Engineer: The target is a bacterial DUF2642 domain-containing protein: MDVSKALEVLRPLYGRDNIEIVTLDGRRVRGLIRSLKTTQALNRPSVKIERANGEIVKIAFDSIAEIIDHNVDPSR

The starting antibody Fv, numbered sequentially along each chain, is: VH: QITLKESGPTLVKPTQTLTLTCTVSGFSLTGDAVHWIRQPPGKALEWLGVIYGGGNKNYNAAFMSRLTITKDNSKNQVVLTMNNMDPVDTATYYCARSTFLNIALDYWGQGTLVTVSS VL: DIQMTQSPSSLSASVGDRVTITCKASQDIDNDLAWYQQKPGKAPKLLIYDATKRFTGVPDRFSGSGYGTDFTFTISSLQPEDIATYFCQQELTTPQTFGQGTKLEIK

Predicted starting complex, target first:
């Protein structure tokens, strides 16, 4: 997902739980959108997702295939 | 001008419930998050929890059984409730803001000292 | 929980000196580190976020560096108004945790 599109989709989801990110390589990460990092020491803008167990997963915007808000569409 | 201000009782007896109100100005509670942090006298700051713009919450597990954070977006108020107070809970209590672009606590209230004693 | 260990716990320096404070995280926190200044009886003020970026209105004598577990805060030329306690905070995960603070005095 391009950076501009990722920011548009993720901005209203800040602090929302039950958000799932599907990566281009097929990983699925579900949790709370903890923060956005538009600048990184490793040069890739990313999102931080807090899983239910407290684990933080960082996903680069360019690795995102789909963002699913289960609060809006719980059947997915 | 972004401001946060804590208000509530300064003296609480053991076993009583503490209720503190954070009144905010210059930003919207529907977009930004508000955290509660405390500082026992002479000790490090302790993070208590956060309420996000959408109403989702996250609490420090050490306090989760007796801690509640709520808000009223239209009144610009965030409320901390902490049950079963003990003398070890004596501290200065702060509220502070974070935003979706950066999670640092960019603006803090002045703090209120809460003393728990018989 | 991620522990934040600051060094030194107290420091005395002269006006014009370079002051350096370090913060070590018990695990990798990337650049999710902030530095705060707290004067006696006052609320903390944010100085540095994302380990290296100055917050709005913060003088350029204040700077931060580091990534991962080892972080440094520097005052390039100490001023009389810089008397305070300084502390770091990790913001990678909850509970967010703070260093114990470094009390800075001017001799």
């Amino acid at each position: 997902m391009d950076v501009s599109k990722a920011l548009e989709v993720l901005r209203p989801l800040y602090g929302r739980d039950n958000i799932e990110i599907v990566t281009l390589d097929g990983r699925r990460v579900r949790g709370l959108i903890r923060s956005l990092k538009t600048t990184q020491a490793l040069n890739r803008p990313s999102v931080k997702i807090e899983r239910a167990n407290g684990e933080i997963v960082k996903i680069a915007f360019d690795s995102i295939a789909e963002i699913i808000d289960h609060n809006v569409d719980p059947s997915r | 001008q972004i401001t946060l201000k804590e208000s509530g009782p300064t003296l609480v007896k053991p076993t009583q419930t503490l209720t503190l109100t954070c009144t905010v100005s210059g930003f919207s509670l529907t977009g930004d998050a508000v955290h509660w942090i405390r500082q026992p006298p002479g000790k490090a700051l302790e993070w208590l929890g956060v309420i996000y713009g959408g109403g989702n919450k996250n609490y420090n597990a050490a306090f989760m059984s007796r801690l509640t954070i709520t808000k009223d977006n239209s009144k610009n108020q965030v409320v901390l409730t902490m049950n079963n107070m003990d003398p070890v809970d004596t501290a200065t209590y702060y509220c502070a803001r974070s935003t979706f672009l950066n999670i640092a606590l960019d603006y803090w209230g002045q703090g209120t000292l809460v003393t728990v004693s018989s | 929980d991620i522990q934040m260990t600051q060094s030194p716990s107290s420091l005395s320096a002269s006006v014009g000196d370079r002051v350096t404070i370090t913060c070590k995280a018990s695990q990798d926190i990337d650049n999710d580190l902030a530095w705060y200044q707290q004067k006696p009886g006052k609320a903390p003020k944010l100085l540095i976020y994302d380990a290296t970026k100055r917050f709005t209105g913060v003088p350029d004598r204040f700077s931060g560096s580091g990534y991962g577990t080892d972080f440094t805060f520097t005052i390039s030329s100490l001023q009389p108004e810089d008397i305070a306690t300084y502390f770091c905070q990790q913001e990678l995960t909850t509970p967010q945790t703070f260093g114990q603070g470094t009390k800075l005095e001017i001799k």

Analyst: Every structure and effect on binding here is a computed prediction, not a measurement.

Engineer: The first candidate is H:p.Tyr52Glu, with H: and L: marking the binder's heavy and light chains and target residues left unprefixed. This CDR-H2 tyrosine rests against Tyr14, Gly15 and Leu32. Does glutamate make the binder stick better?

Analyst: No, predicted binding is far worse. Glutamate cannot be placed with confidence. It probably lacks the broad ring needed to cover this largely nonpolar patch.

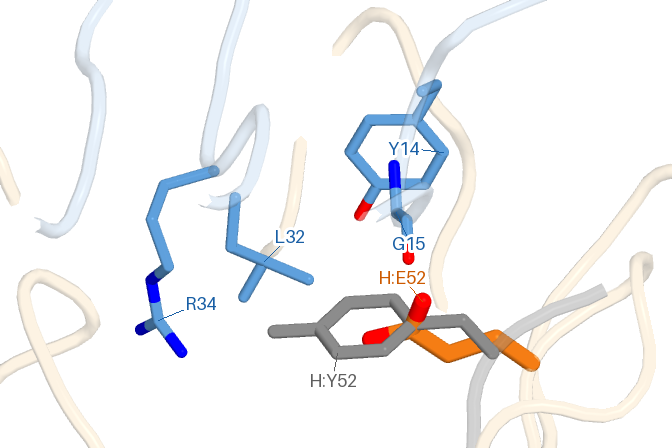
H:p.Tyr52Glu, with the old side chain gray, the new one orange, and target Tyr14, Gly15, Leu32 and Arg34 blue. Here and below, any dashes link polar atoms that lie close in one sampled model; only those that persist from model to model count as bonds in the text.

Engineer: In CDR-L3, L:Thr93 hydrogen-bonds to the Gly54 backbone and touches Ile56. Say what L:p.Thr93Val does to the interaction.

Analyst: Nothing notable; the modelled interaction holds. Valine keeps the Ile56 contact without the hydrogen bond, and H:Ile103 leaves Ser35. The hydroxyl seems dispensable, and the starting design remains the baseline.

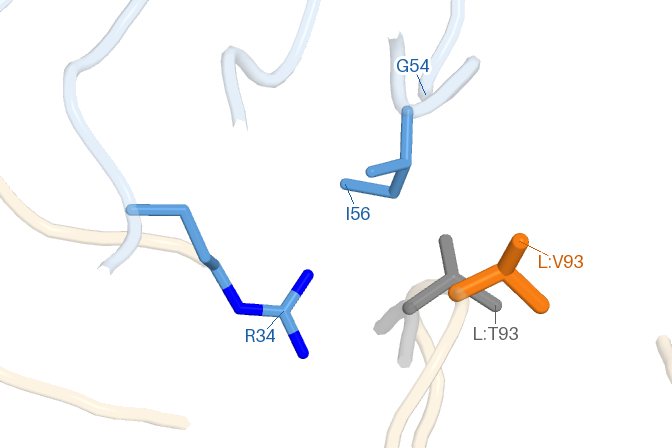
L:p.Thr93Val with target Arg34, Gly54 and Ile56.

Engineer: H:Asn58 in CDR-H2 hydrogen-bonds to Glu50. Is H:p.Asn58Arg likely to harm binding?

Analyst: No, it is predicted to help greatly, and it becomes the baseline. Arginine forms salt bridges with both Asp17 and Glu50. Its length and positive charge apparently let it join an acidic loop residue to an acidic strand residue.

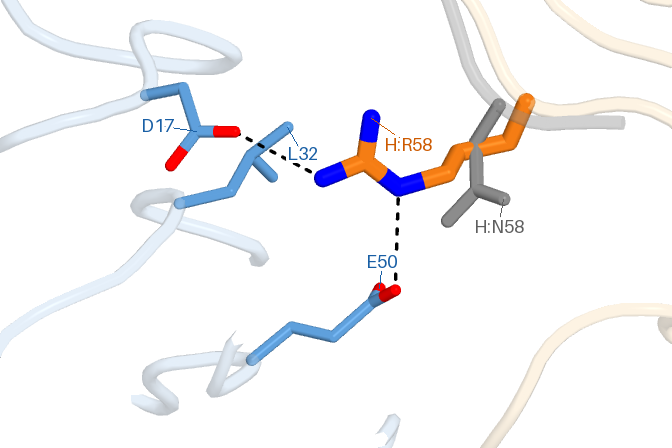
H:p.Asn58Arg with target Asp17, Leu32 and Glu50.

Engineer: Nearby, H:Gly54 only grazes Arg16. True or false: with H:p.Gly54Tyr, the binder no longer binds as well as the baseline.

Analyst: False; predicted binding is better, and the substitution is carried forward. Tyrosine hydrogen-bonds to the Pro12 backbone and lies against Leu13 and Arg16. It likely helps by covering surface at the helix's end that glycine cannot reach.

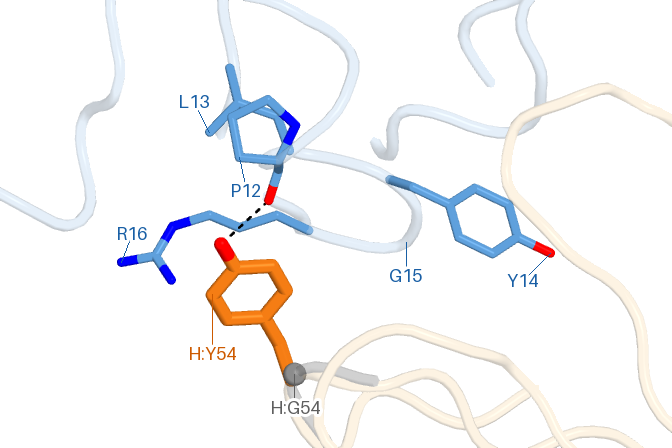
H:p.Gly54Tyr with target Pro12 through Arg16.

Engineer: H:Arg58 now pairs with Asp17 and Glu50. Does H:p.Arg58Phe make the binder stick better?

Analyst: No, computed binding is far worse, so arginine stays. Phenylalanine reaches Leu32, but both salt bridges go, along with light-chain hydrogen bonds to Thr39 and Arg34. Nonpolar bulk seems a poor replacement for charge here.

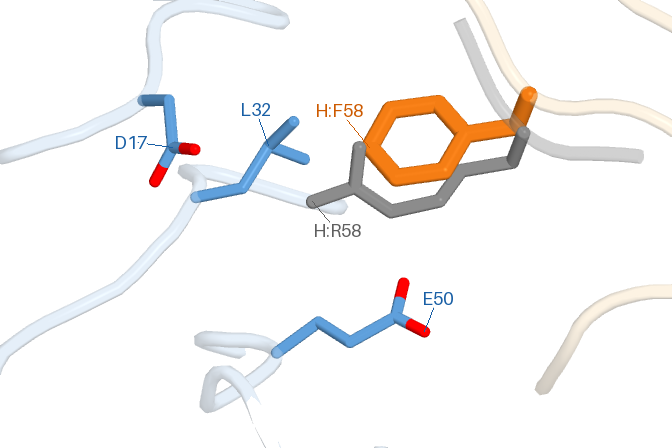
H:p.Arg58Phe with target Asp17, Leu32 and Glu50.

Engineer: H:Asn56, also in CDR-H2, hydrogen-bonds to the Gly15 backbone and leans on Leu32. Say what H:p.Asn56Gly does to the interaction.

Analyst: It loosens the predicted interaction. Glycine hardly reaches either residue, and although H:Arg58 picks up Leu32, the hydrogen bond is gone. Losing that polar link to the target's loop may be the cost.

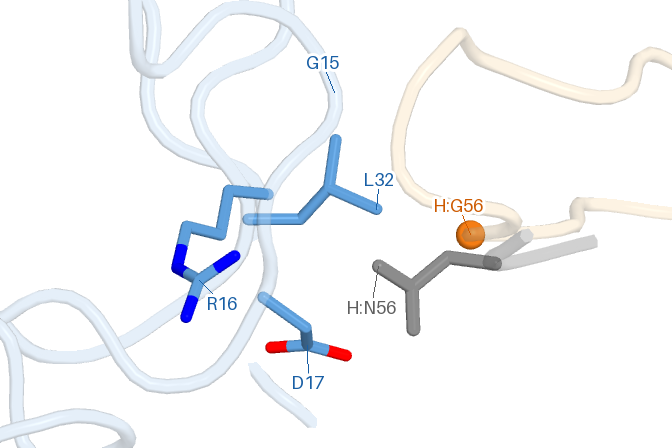
H:p.Asn56Gly with target Gly15, Arg16, Asp17 and Leu32.

Engineer: In CDR-H3, H:Ser98 hydrogen-bonds to Tyr14. Is H:p.Ser98Trp likely to be harmful?

Analyst: Yes, it is expected to be very harmful. Tryptophan presses against Tyr14 and Arg34 without that bond, while H:Asn56 loses its bond to Gly15 and H:Phe100 its backbone pairing with Leu36. The large ring probably displaces its neighbors from a site that suits a small polar residue.

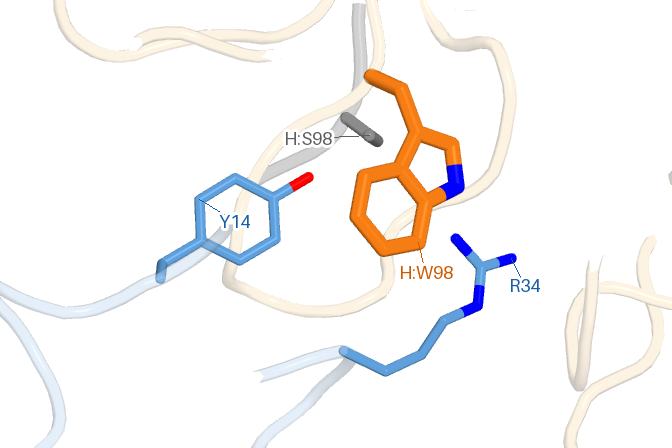
H:p.Ser98Trp with target Tyr14 and Arg34.

Engineer: Further along CDR-H3, H:Leu101 just brushes Leu36. True or false: with H:p.Leu101Ile, binding falls below the baseline.

Analyst: False; it is predicted to bind about as well, and leucine stays. Isoleucine makes no lasting contact. The loop loses backbone hydrogen bonds to Tyr14 and Leu36, while H:Ile103 settles against Tyr14 and Ser35, so the shifts may offset each other.

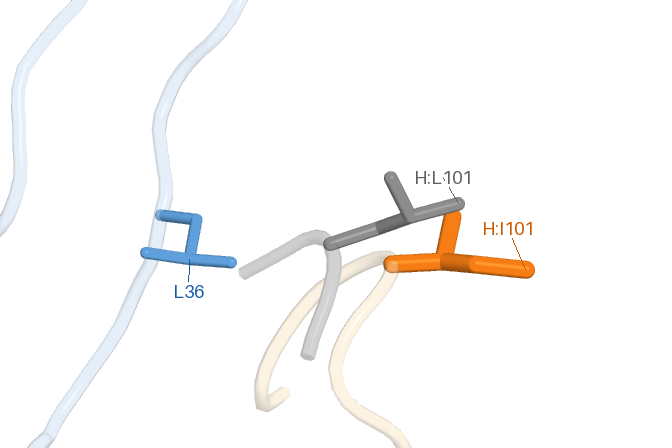
H:p.Leu101Ile with target Leu36.

Engineer: In the baseline, H:Ile103 of that loop has no consistent partner on the target. Does H:p.Ile103Asp make the binder stick better?

Analyst: Yes, it improves predicted binding and joins the baseline. Aspartate forms salt bridges with Arg34 and Lys48 and a hydrogen bond with Ser35, while H:Phe100 adds contact with Leu10 and Ser35. A carboxylate plausibly suits these basic strands better than a hydrocarbon does.

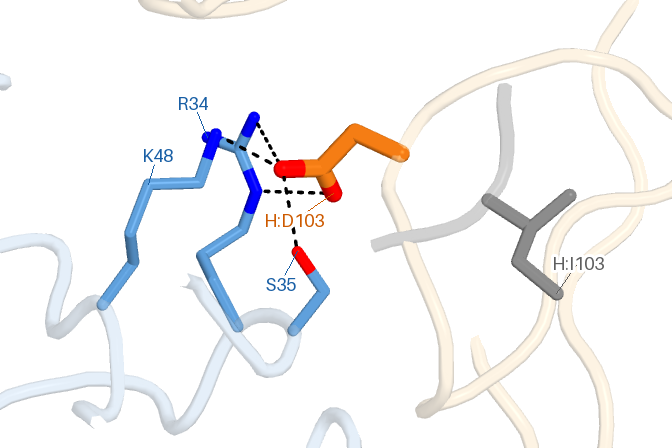
H:p.Ile103Asp with target Arg34, Ser35 and Lys48, the old binder superimposed on the new pose.

Engineer: H:Gly31 in CDR-H1 makes only glancing contact with Tyr14. Say what H:p.Gly31Ala does to the interaction.

Analyst: Nothing notable; the computed interaction holds, and glycine stays. Alanine is just as marginal to Tyr14, so the added methyl seems to have little to engage.

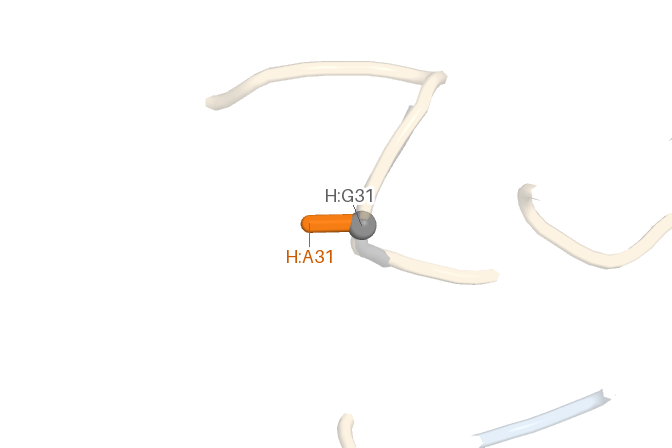
H:p.Gly31Ala, with no target residue near enough to draw.

Engineer: H:Thr99 in CDR-H3 hydrogen-bonds to Tyr14 through its own backbone. Is H:p.Thr99Phe likely to be harmful?

Analyst: No, it is predicted to be neutral, and threonine stays. Phenylalanine loses the bond and only skims Tyr14. H:Phe100 gives up some packing, while H:Tyr52 gains a hydrogen bond to Arg34, which may compensate.

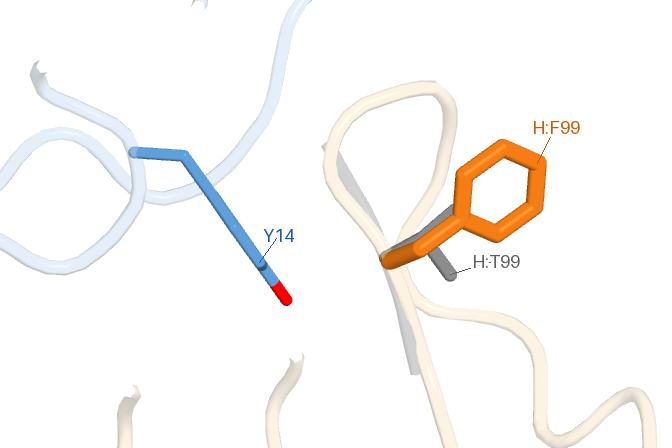
H:p.Thr99Phe with target Tyr14.

Engineer: H:Tyr54 bonds to the Pro12 backbone and covers Pro12, Leu13 and Arg16. True or false: with H:p.Tyr54Pro, the binder no longer matches the baseline.

Analyst: False; modelled binding is about equal, though tyrosine is retained. Proline sits against Gly15 and Arg16 with no bond to Pro12. That suggests tyrosine's advantage over glycine depends on neither its hydroxyl nor its aromatic ring.

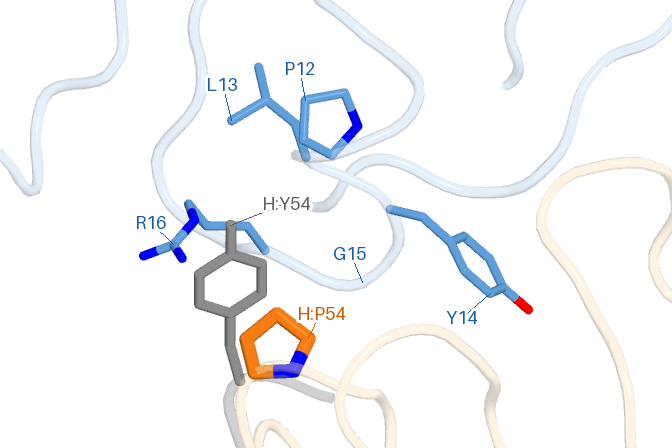
H:p.Tyr54Pro with target Pro12 through Arg16.

Engineer: Back at H:Thr99, with its backbone bond to Tyr14, does H:p.Thr99Leu make the binder stick better?

Analyst: No, it makes predicted binding worse. The backbone bond survives, although H:Ala33 loses its packing against Tyr14, as does L:Asp32 against Lys37. Since the larger phenylalanine is tolerated even without that bond, neither size nor the local contacts explain this result.

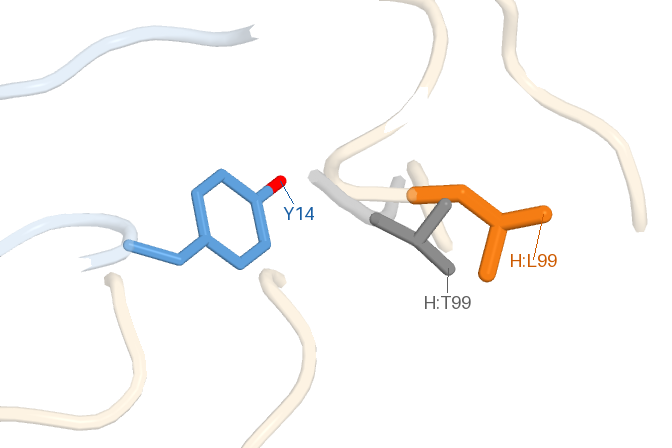
H:p.Thr99Leu with target Tyr14.

Engineer: H:p.Tyr54Asp replaces the ring lying along Pro12, Leu13 and Arg16. Say what it does to the interaction.

Analyst: The predicted interaction holds, and the baseline is unchanged. Aspartate gives up the helix contacts but lies against Arg16 and forms a salt bridge with it. Tyrosine, proline and aspartate all engage Arg16, which may be what matters here.

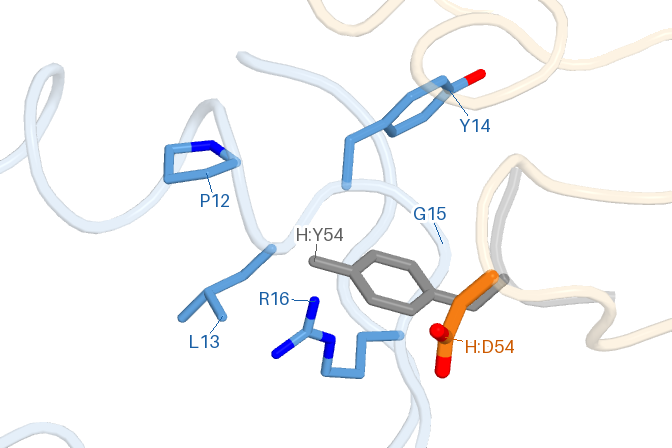
H:p.Tyr54Asp with target Pro12 through Arg16.

Engineer: In the current baseline, L:Thr93 scarcely reaches Ile56. Is L:p.Thr93Ser likely to be harmful?

Analyst: No, it is expected to be neutral, and it is not adopted. Serine has only faint contact with Arg34 and Ile56. Together with the valine candidate, this suggests that neither threonine's methyl nor its hydroxyl contributes much.

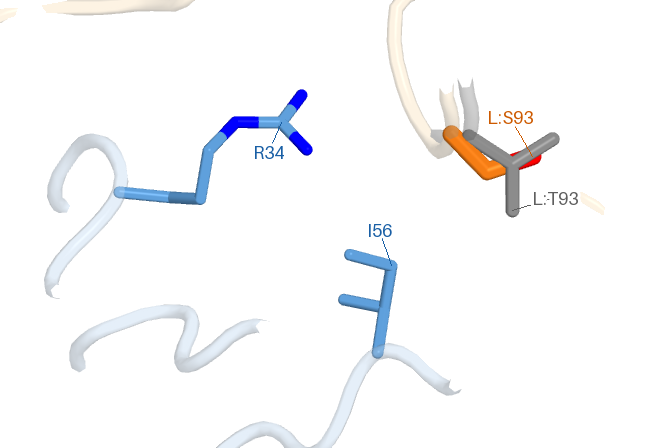
L:p.Thr93Ser with target Arg34 and Ile56.

Engineer: H:Asn56 still bonds to the Gly15 backbone and touches Leu32. True or false: with H:p.Asn56Asp, the binder binds less well than the baseline.

Analyst: False; computed binding is about the same, and asparagine stays. Aspartate hydrogen-bonds to the Asp17 backbone instead, despite sitting near that residue's negative charge. Unlike glycine, it keeps a polar link to the loop, which may be why it is tolerated.

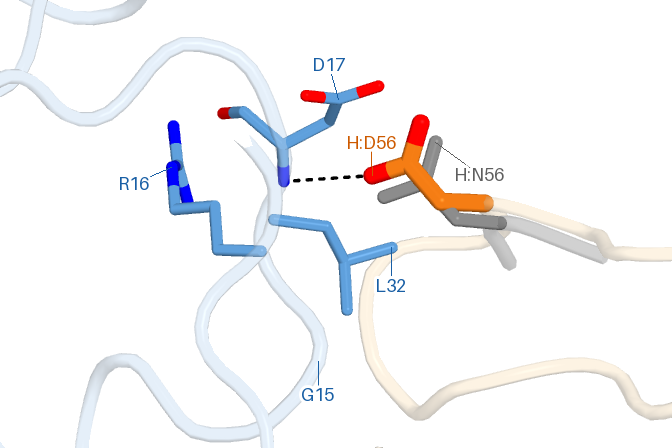
H:p.Asn56Asp with target Gly15, Arg16, Asp17 and Leu32.

Engineer: H:Leu101 now lightly brushes Ser35 and Leu36. Does H:p.Leu101Phe make the binder stick better?

Analyst: No, predicted binding stays roughly where it is, so leucine remains. Phenylalanine reaches Arg11 on the helix to no evident benefit. With isoleucine also neutral, this position looks peripheral.

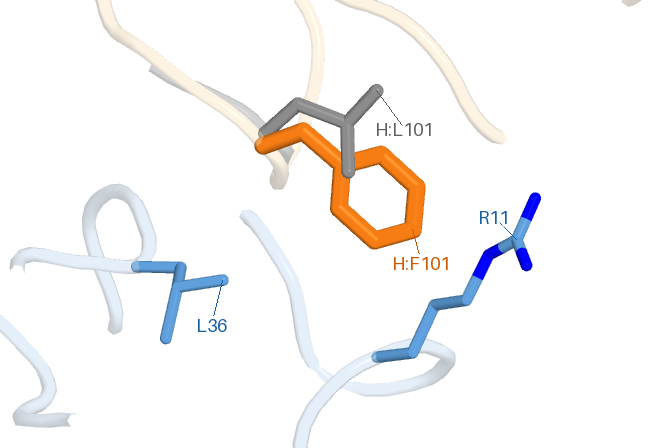
H:p.Leu101Phe with target Arg11 and Leu36.

Engineer: Which candidate is best overall?

Analyst: The one carrying H:p.Gly54Tyr/H:p.Asn58Arg/H:p.Ile103Asp, which has a confidently modelled interface and is predicted to bind far better than the start: VH: QITLKESGPTLVKPTQTLTLTCTVSGFSLTGDAVHWIRQPPGKALEWLGVIYGYGNKRYNAAFMSRLTITKDNSKNQVVLTMNNMDPVDTATYYCARSTFLNDALDYWGQGTLVTVSS VL: DIQMTQSPSSLSASVGDRVTITCKASQDIDNDLAWYQQKPGKAPKLLIYDATKRFTGVPDRFSGSGYGTDFTFTISSLQPEDIATYFCQQELTTPQTFGQGTKLEIK

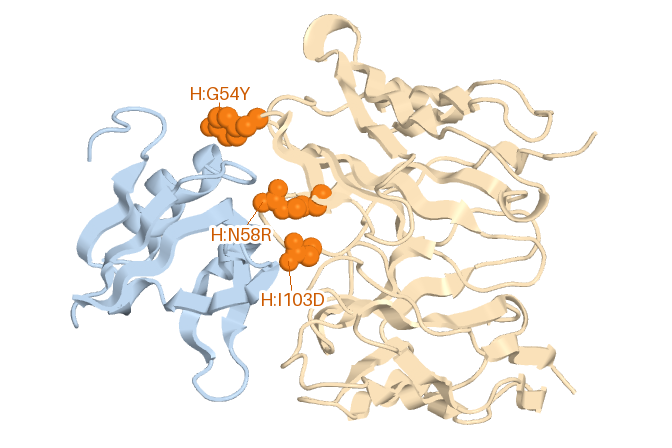
The whole final complex, with the target pale blue, the binder pale orange and the side chains that differ from the start as orange spheres.

Engineer: What does this target want from a binder?

Analyst: The predictions favor matching its charges on two surfaces: arginine at H:58 for Asp17 and Glu50, and aspartate at H:103 for Arg34 and Lys48. L:Asp30, L:Asp32 and L:Asp50 extend that acidic face toward Lys37, Lys48 and Lys58, though no candidate tests them.

Around Tyr14, they favor an aromatic ring at H:52 and a small hydrogen-bonding residue at H:98, with the untested H:Phe100 spanning the helix and the Ser35–Leu36 strand. H:56 does best with a side chain that bonds to the target loop's backbone, and H:54 accepts quite different residues that reach Arg16. The substitutions at H:31, H:101 and L:93 make little difference.

The predictions argue most strongly against glutamate at H:52, phenylalanine at H:58 and tryptophan at H:98, and also against glycine at H:54 or H:56 and leucine at H:99.